The target was centromere protein X from Percomorphaceae: MTNPYAERQVSHSGVNMAEKNEDIGFKKDTISKLLSSFFKEDKTRLSGDAVLLVAEMLKVFVREAAVRSQKQAASEDCDQVDIEHFEKILPQLLMDF

The starting design was an 82-residue minibinder: NKEIIRRIAKIMISVGKKNLKENPSPEKREALRAAEEAYEKLLASDDDDDDDDEAFDLLLKILLSVFFMLSPAFFRAVAAAQ

Folding the sequences together gives this model.
């Protein structure tokens, strides 16, 4: 068990995702549809393993977003992580992935 | 809130555009096109009575498109994992 309050730092849209994201993960059907659109040629060749790998990468991304947003908020003497903190760290987070 | 999602999506697209400018490739151009298409749908969606799940799904599509641009080797590894 990591930090249960870290969920507040993972939200792309504010508070909601921080409270729910202790391992819910992203929707597998949505991920499958999106991956199929990239590969367009053969939806049946996308295995469940490929979808799960992308889902795990997204969980890592959200967890890192929470950590960096929390550090950003702390550097500004804010008690609460807000969308502006996430927006500030987002370009570098994307580039580091 | 869809306005927040649109703000985040705009940042993601701008990162993708910068990456494409610095390291062009045909695969990245197609990924950016797909991300911009998803962003146009996000802008066109109704603010007040659409399901937030649709807006989140569009944001996820933009994110994955930009991930593909930033790390094509990861996506090739995913495709090979079948």
């Amino acid at each position: 068990m990591t930090n249960p309050y870290a969920e507040r730092q993972v939200s792309h849209s504010g508070v909601n995702m921080a409270e729910k994201n202790e391992d819910i993960g992203f929707k597998k059907d949505t991920i499958s549809k999106l991956l199929s659109s990239f590969f367009k040629e053969d939806k049946t060749r996308l295995s469940g393993d490929a979808v799960l790998l992308v889902a795990e990468m997204l969980k890592v991304f959200v967890r890192e977003a929470a950590v960096r947003s929390q550090k950003q908020a702390a550097s500004e003497d804010c008690d609460q992580v807000d969308i502006e903190h996430f927006e500030k760290i987002l370009p570098q987070l994307l580039m580091d992935f | 809130n869809k306005e927040i999602i649109r703000r985040i999506a705009k940042i993601m697209i701008s990162v993708g555009k910068k990456n494409l400018k610095e390291n062009p490739s045909p695969e990245k151009r197609e990924a950016l096109r797909a991300a911009e298409e998803a962003y146009e749908k996000l802008l066109a969606s109704d603010d007040d009575d659409d399901d937030d799940d649709e807006a989140f799904d569009l944001l996820l599509k933009i994110l994955l498109s930009v991930f593909f641009m930033l790390s094509p080797a990861f996506f090739r590894a995913v495709a090979a994992a079948q």

The site was largely helical and hydrophobic. Binder helix 1 lay along the target from Ile83 to Leu94, helix 3 covered target Leu34, Phe38 and Phe61, and helix 4 and the tail reached the stretch from target Arg45 to Met57. All structures and binding effects here were computed, not observed. Each variant was built on and compared with the best design so far, called the parent sequence.

For p.Ser65Ala/p.Ser71His/p.Gln82Asn, predicted binding was much higher. Binder Ser71 had only grazed target Phe97, whereas histidine packed against Met95 and Phe97 and hydrogen-bonded to the Leu94 backbone, plausibly anchoring the binder's loop. Binder Ala65 stayed on target Phe38, and the tail's hydrogen bond moved from the backbone of target Arg45 to that of Ser47. Although binder Asp53 lost its salt bridge to target Lys27, this became the parent sequence.

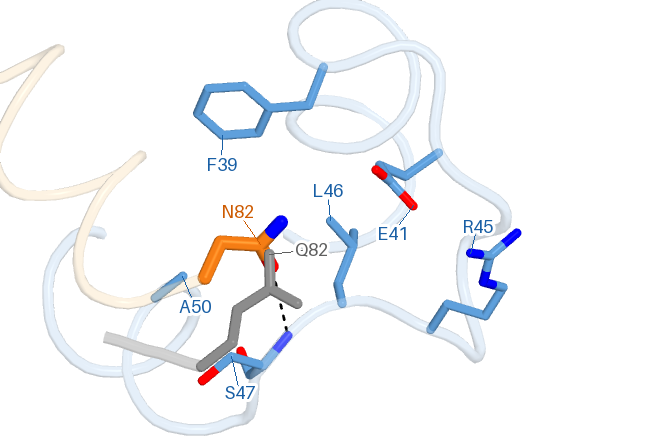
Replacement p.Gln82Asn, with the old side chain gray, the new one orange and target residues, including Arg45, Leu46 and Ser47, blue. Throughout, dashed lines are the polar contacts of just the one model drawn; the text follows the consensus of the predictions, so the two can differ.

According to the model, p.Arg7Pro/p.Ile11Val/p.Asp53Phe likely diminished binding severely. No reliable pose emerged. Binder Arg7 had formed salt bridges with target Glu84 and Glu87, and proline both removed that charge and risked distorting helix 1.

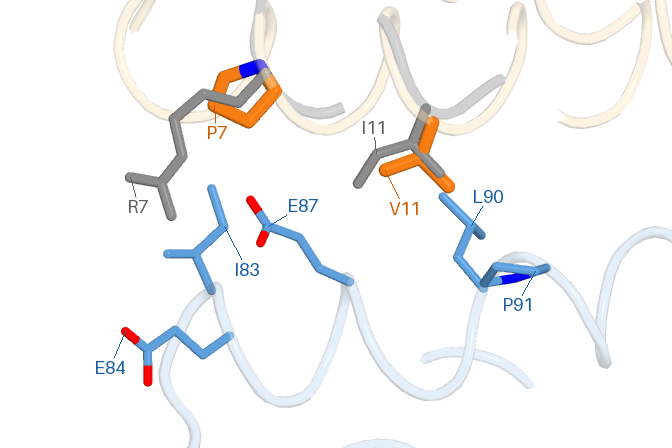
Replacements p.Ile11Val and p.Arg7Pro beside target Glu84, Glu87, Leu90 and Pro91.

Introducing p.Ile4Gly/p.Lys61Val/p.His71Tyr/p.Ala79Leu gave a steep decline in predicted binding. The binder could not be placed with confidence. Glycine removed the side chain that had met target Ile83, and tyrosine may not have reproduced histidine's hydrogen bond to target Leu94.

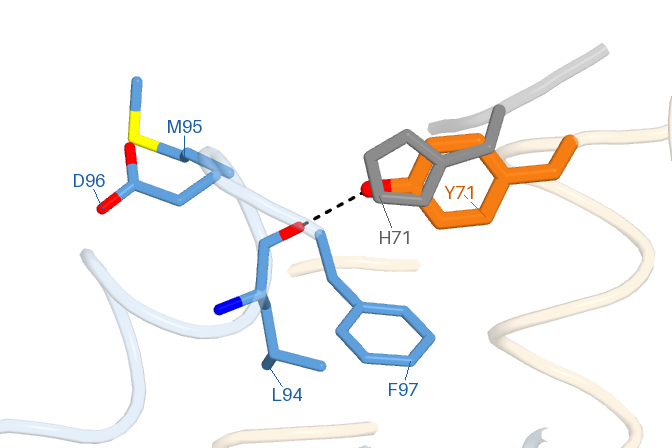
Replacement p.His71Tyr near target Leu94, Met95 and Phe97.

The set p.Ile8Lys/p.Val15Met/p.Phe67Met/p.Ala81Trp was predicted to strongly disfavor complex formation. Without a dependable pose, the cause stayed uncertain. One suspect was the charged lysine replacing binder Ile8, which had rested on hydrophobic target Ile83 and Phe86.

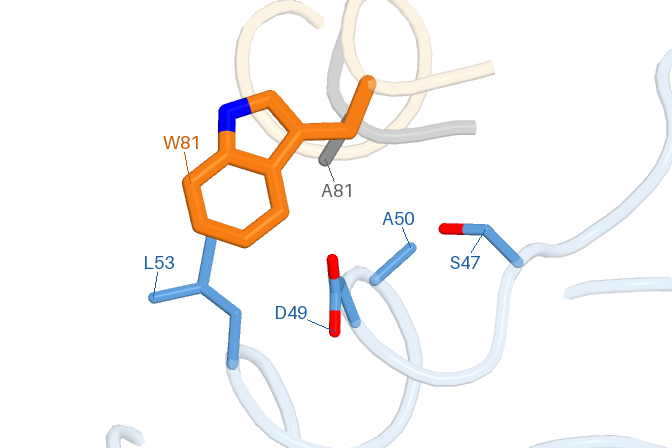
Replacement p.Ala81Trp with target Ser47, Asp49, Ala50 and Leu53.

The model's call for p.Arg7Gly/p.Asp52Lys/p.Phe74Gln/p.Ala79Gly was that binding went sharply down. The complex was left unresolved. The binder gave up its Arg7 charge and the Phe74 ring that had covered target Leu53, Val54 and Met57, while the glycines may have loosened its helices.

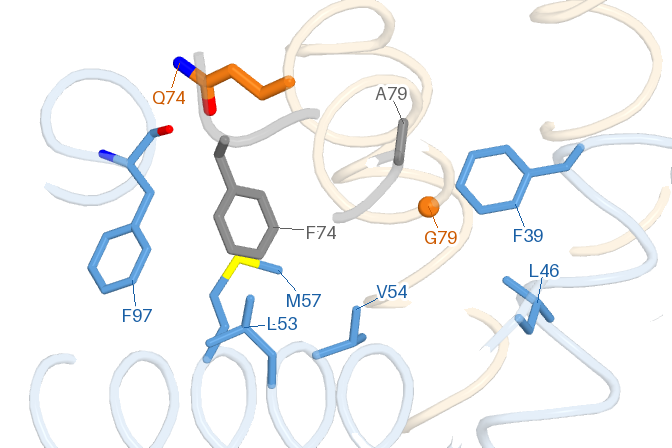
Replacements p.Phe74Gln and p.Ala79Gly among target Phe39, Leu53, Val54 and Met57.

In the p.Ile8Val/p.Lys61Trp/p.Phe68Trp variant, modelled recognition of the target was poorer than in the parent sequence. The shorter binder Val8 kept target Phe86 but lost Ile83, and binder Trp68 kept target Phe38 but lost Leu35. Binder Trp61 met target Leu34 just as lysine had, so the larger rings found no new partners.

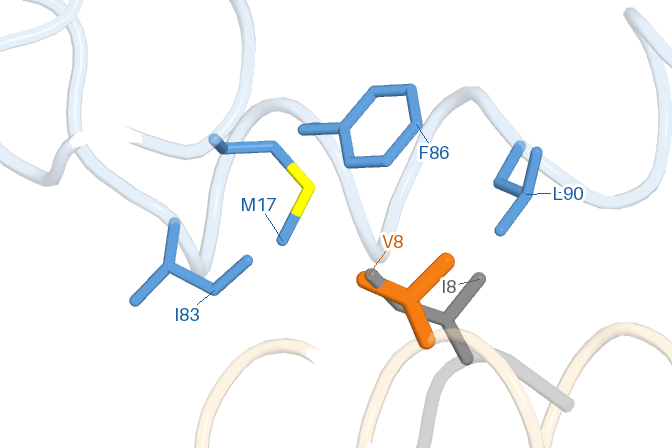
Replacement p.Ile8Val next to target Ile83 and Phe86.

For p.Ala65Ser/p.His71Ser/p.Val78Ile/p.Asn82Gln, computed binding was lower. This amounted to the starting design with Ile78, and the pose shifted. Binder Ser71 lacked the hydrogen bond to target Leu94, and binder Ile78 met only target Ala50, where valine had reached Leu35, Phe39, Leu53 and Val54. Hydrogen bonds from binder Gln82 to the target backbone at Leu46 and Ser47 apparently did not compensate.

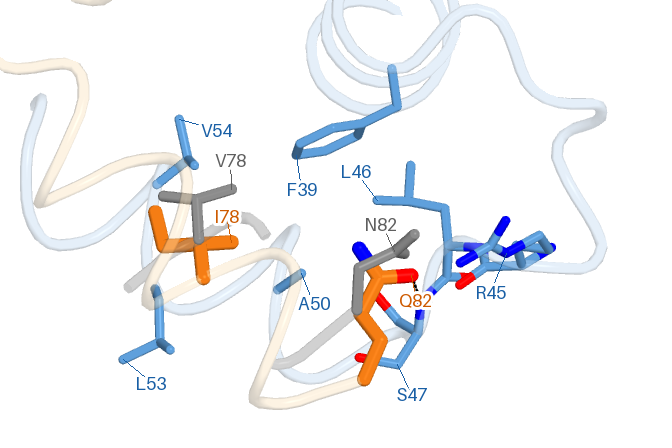
Replacements p.Asn82Gln and p.Val78Ile with target Leu46, Ser47, Ala50 and Val54.

From what the model said, p.Asp52Arg/p.Phe67Leu/p.Phe74Ile/p.Ala81Leu likely enhanced binding. Binder Leu81 kept the backbone hydrogen bond to target Ser47 and extended to Leu53. Binder Leu67 let go of target Met57, which binder Ile74 still covered while trading target Leu53 and Val54 for Phe97. Binder Leu64 gained target Leu58, and the new arginine had no stable partner. The aliphatic side chains may have fitted this hydrophobic surface better as a group, and all four replacements were carried forward.

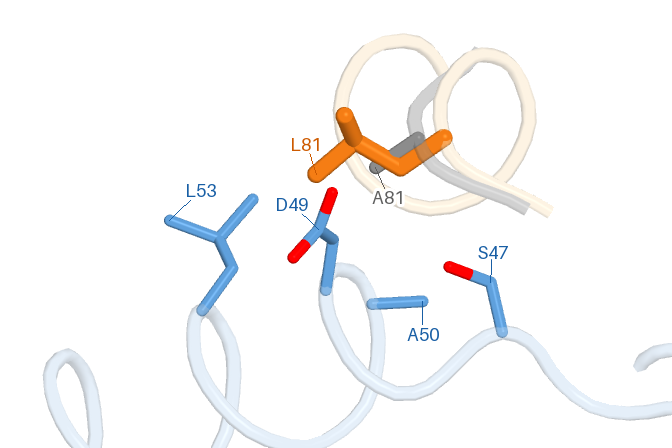
Replacement p.Ala81Leu beside target Ser47, Asp49, Ala50 and Leu53.

Introducing p.Asp57His/p.Leu67Val/p.Phe68Val brought a decline in expected binding. Binder Val67 lost target Phe61 and Leu94, binder Val68 lost target Leu35, and binder Leu64 slipped off target Val54 and Leu58. The valines were probably too short, and new packing of binder His57 against target Lys33 and Leu34 did not make up the difference.

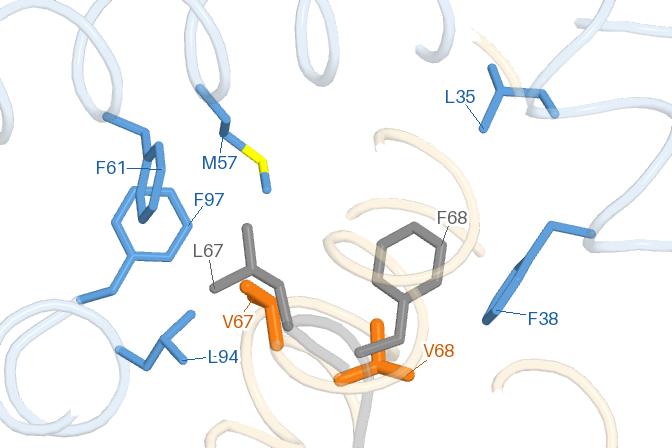
Replacements p.Leu67Val and p.Phe68Val among target Leu35, Phe38, Phe61 and Phe97.

In the model, p.Val15Trp/p.Phe56Leu/p.Ala77Leu heavily disfavored complex formation. Binder Trp15 touched target Leu90 and Pro91 instead of Pro91 and Leu94. Binder Ile11, Leu67 and Leu70 lost target Pro91, Leu94 and Met95, respectively, suggesting that the bulky ring disturbed packing along that target helix.

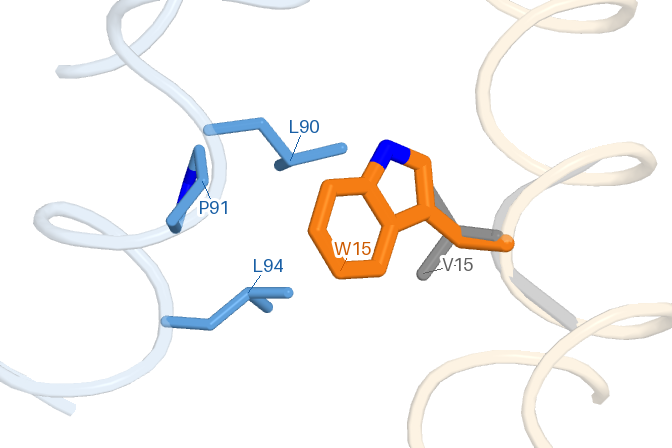
Replacement p.Val15Trp near target Leu90, Pro91 and Leu94, with the old binder laid onto the new pose.

The prediction for p.Val15Ala/p.Leu67Glu/p.Leu70His was that binding fell steeply. Binder Ala15 no longer reached target Pro91, and binder Glu67 kept target Phe97 but lost Phe61 and Leu94. A carboxylate among these nonpolar residues was probably costly. Binder His70 retained leucine's partners.

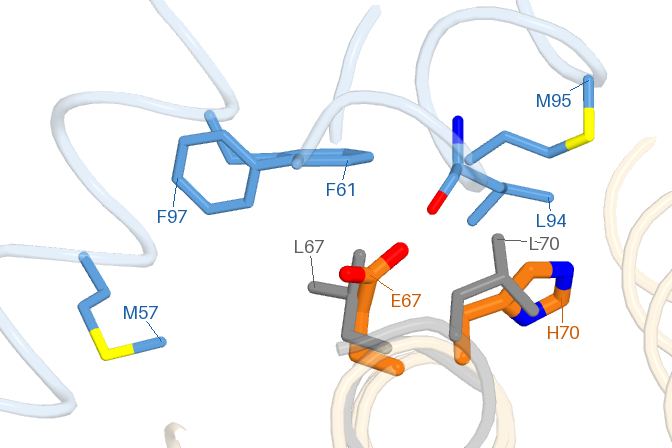
Replacements p.Leu67Glu and p.Leu70His with target Phe61, Leu94, Met95 and Phe97.

In the p.Phe56Ile/p.Leu64Arg/p.Ala65Ser variant, predicted recognition was far poorer than in the parent sequence. No trustworthy pose was found. Binder Leu64 had nestled among target Leu34, Phe38, Val54 and Leu58, a greasy patch unlikely to accept arginine's charge.

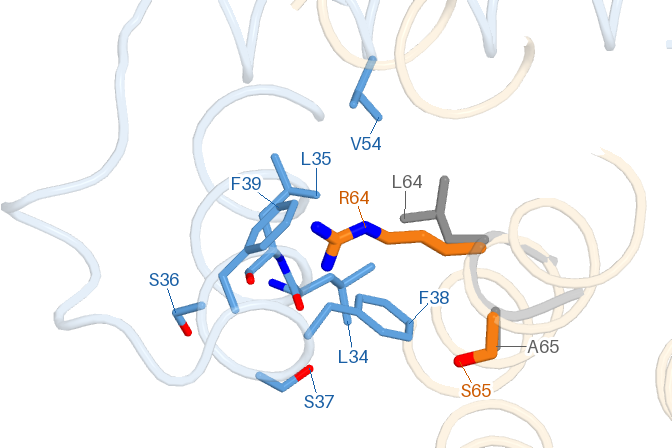
Replacements p.Leu64Arg and p.Ala65Ser, laid onto the earlier design's pose, near target Leu34, Phe38 and Val54.

For p.Asn1Ala/p.Leu63Ile/p.Ala79Ile, modelled binding was much lower. The binder's placement was uncertain. Binder Leu63 had contacted target Phe61, and binder Ala79 had contacted target Phe39. Isoleucine may have fitted poorly at either spot, but the contacts did not explain so large a drop.

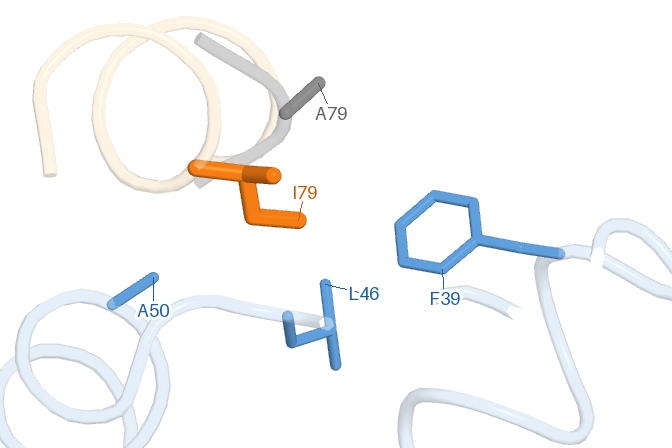
Replacement p.Ala79Ile beside target Phe39, Leu46 and Ala50.

By the model's account, p.Val15Leu/p.Phe56Tyr/p.His71Ser likely diminished binding greatly. There was no convincing pose to inspect. Losing histidine's hold on target Leu94 and Phe97 was one possible cause, and altering the fit of binder Val15 against target Pro91 was another.

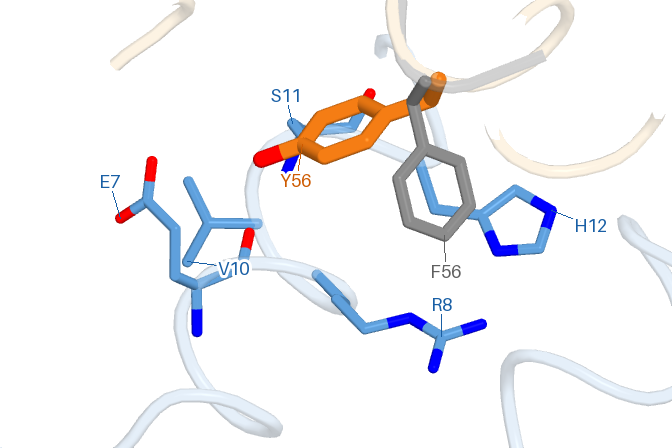
Replacement p.Phe56Tyr, laid onto the earlier design's pose, near target Arg8, Ser11 and His12.

Introducing p.Phe56Ser/p.Asp57Ile/p.Leu64Arg produced a large decline in computed binding. As with the earlier arginine at binder position 64, no reliable complex resulted. A buried charge was again a plausible reason, though both variants also replaced binder Phe56.

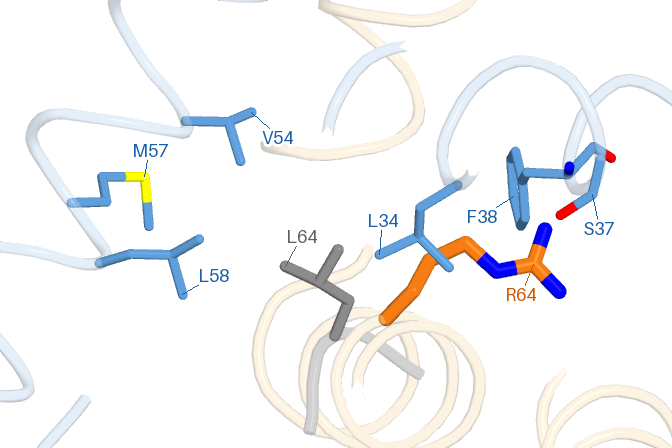
Replacement p.Leu64Arg among target Leu34, Phe38, Val54 and Leu58.

The set p.Ala31Phe/p.Asp53Glu/p.Val66Thr was predicted to favor complex formation. Binder Phe31 brought helix 2 onto target Phe38, where alanine had made no lasting contact. Binder Glu53, longer than aspartate, restored the salt bridge to target Lys27, and binder Thr66 settled against target Leu94, which valine had only brushed. Together these seemed to outweigh the contacts that binder Leu64 and Leu67 lost with target Val54 and Leu94, and all three replacements were kept.

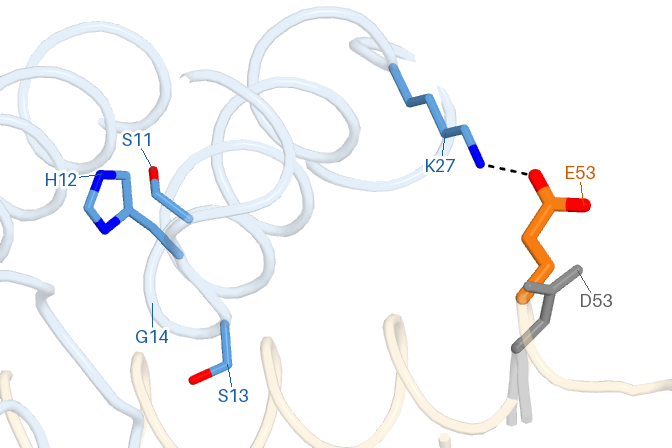
Replacement p.Asp53Glu with target Lys27 and Ser11 through Gly14.

That variant was the best overall, with a confidently modelled interface and far better predicted binding than the start: NKEIIRRIAKIMISVGKKNLKENPSPEKREFLRAAEEAYEKLLASDDDDDDREEAFDLLLKILLATLFMLHPAIFRAVAALN

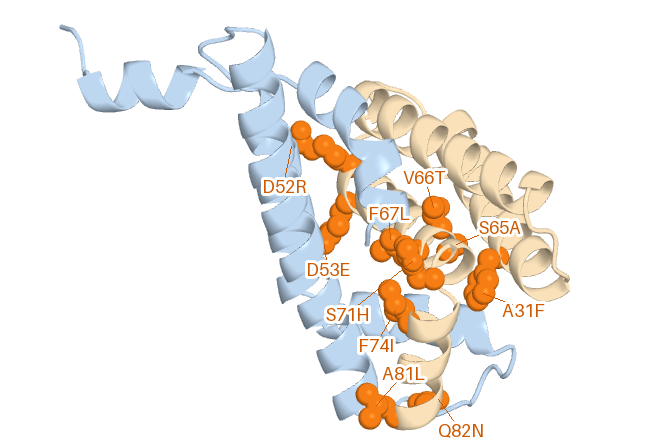
The final complex, with the target pale blue, the binder pale orange and side chains that differ from the start as orange spheres.

The predictions favored a hydrophobic center on binder helix 3: Leu63 and Leu67 against target Phe61, Leu64 against target Leu34, Phe38 and Leu58, and Phe68 against target Leu35 and Phe38. On one side, binder Ile4, Ile8, Ile11, Met12 and a compact Val15 lined the target from Ile83 to Leu94. On the other, aliphatic binder Ile74, Val78 and Leu81 covered the surface around target Leu53 and Met57. Small binder Ala65 and Ala79, with aromatic Phe31, met target Phe38 and Phe39.

Around this center, the preferred designs paired binder Arg7 with target Glu84 and Glu87, and binder Glu53 with target Lys27, while binder His71 and Asn82 hydrogen-bonded to the target backbone. Because replacements always came in groups, each individual preference remained an inference. Within that limit, the predictions argued against charges at binder positions 8, 64 and 67, valines at 67 and 68, replacing Val15 or His71, and putting glycine or proline in the contacting helices.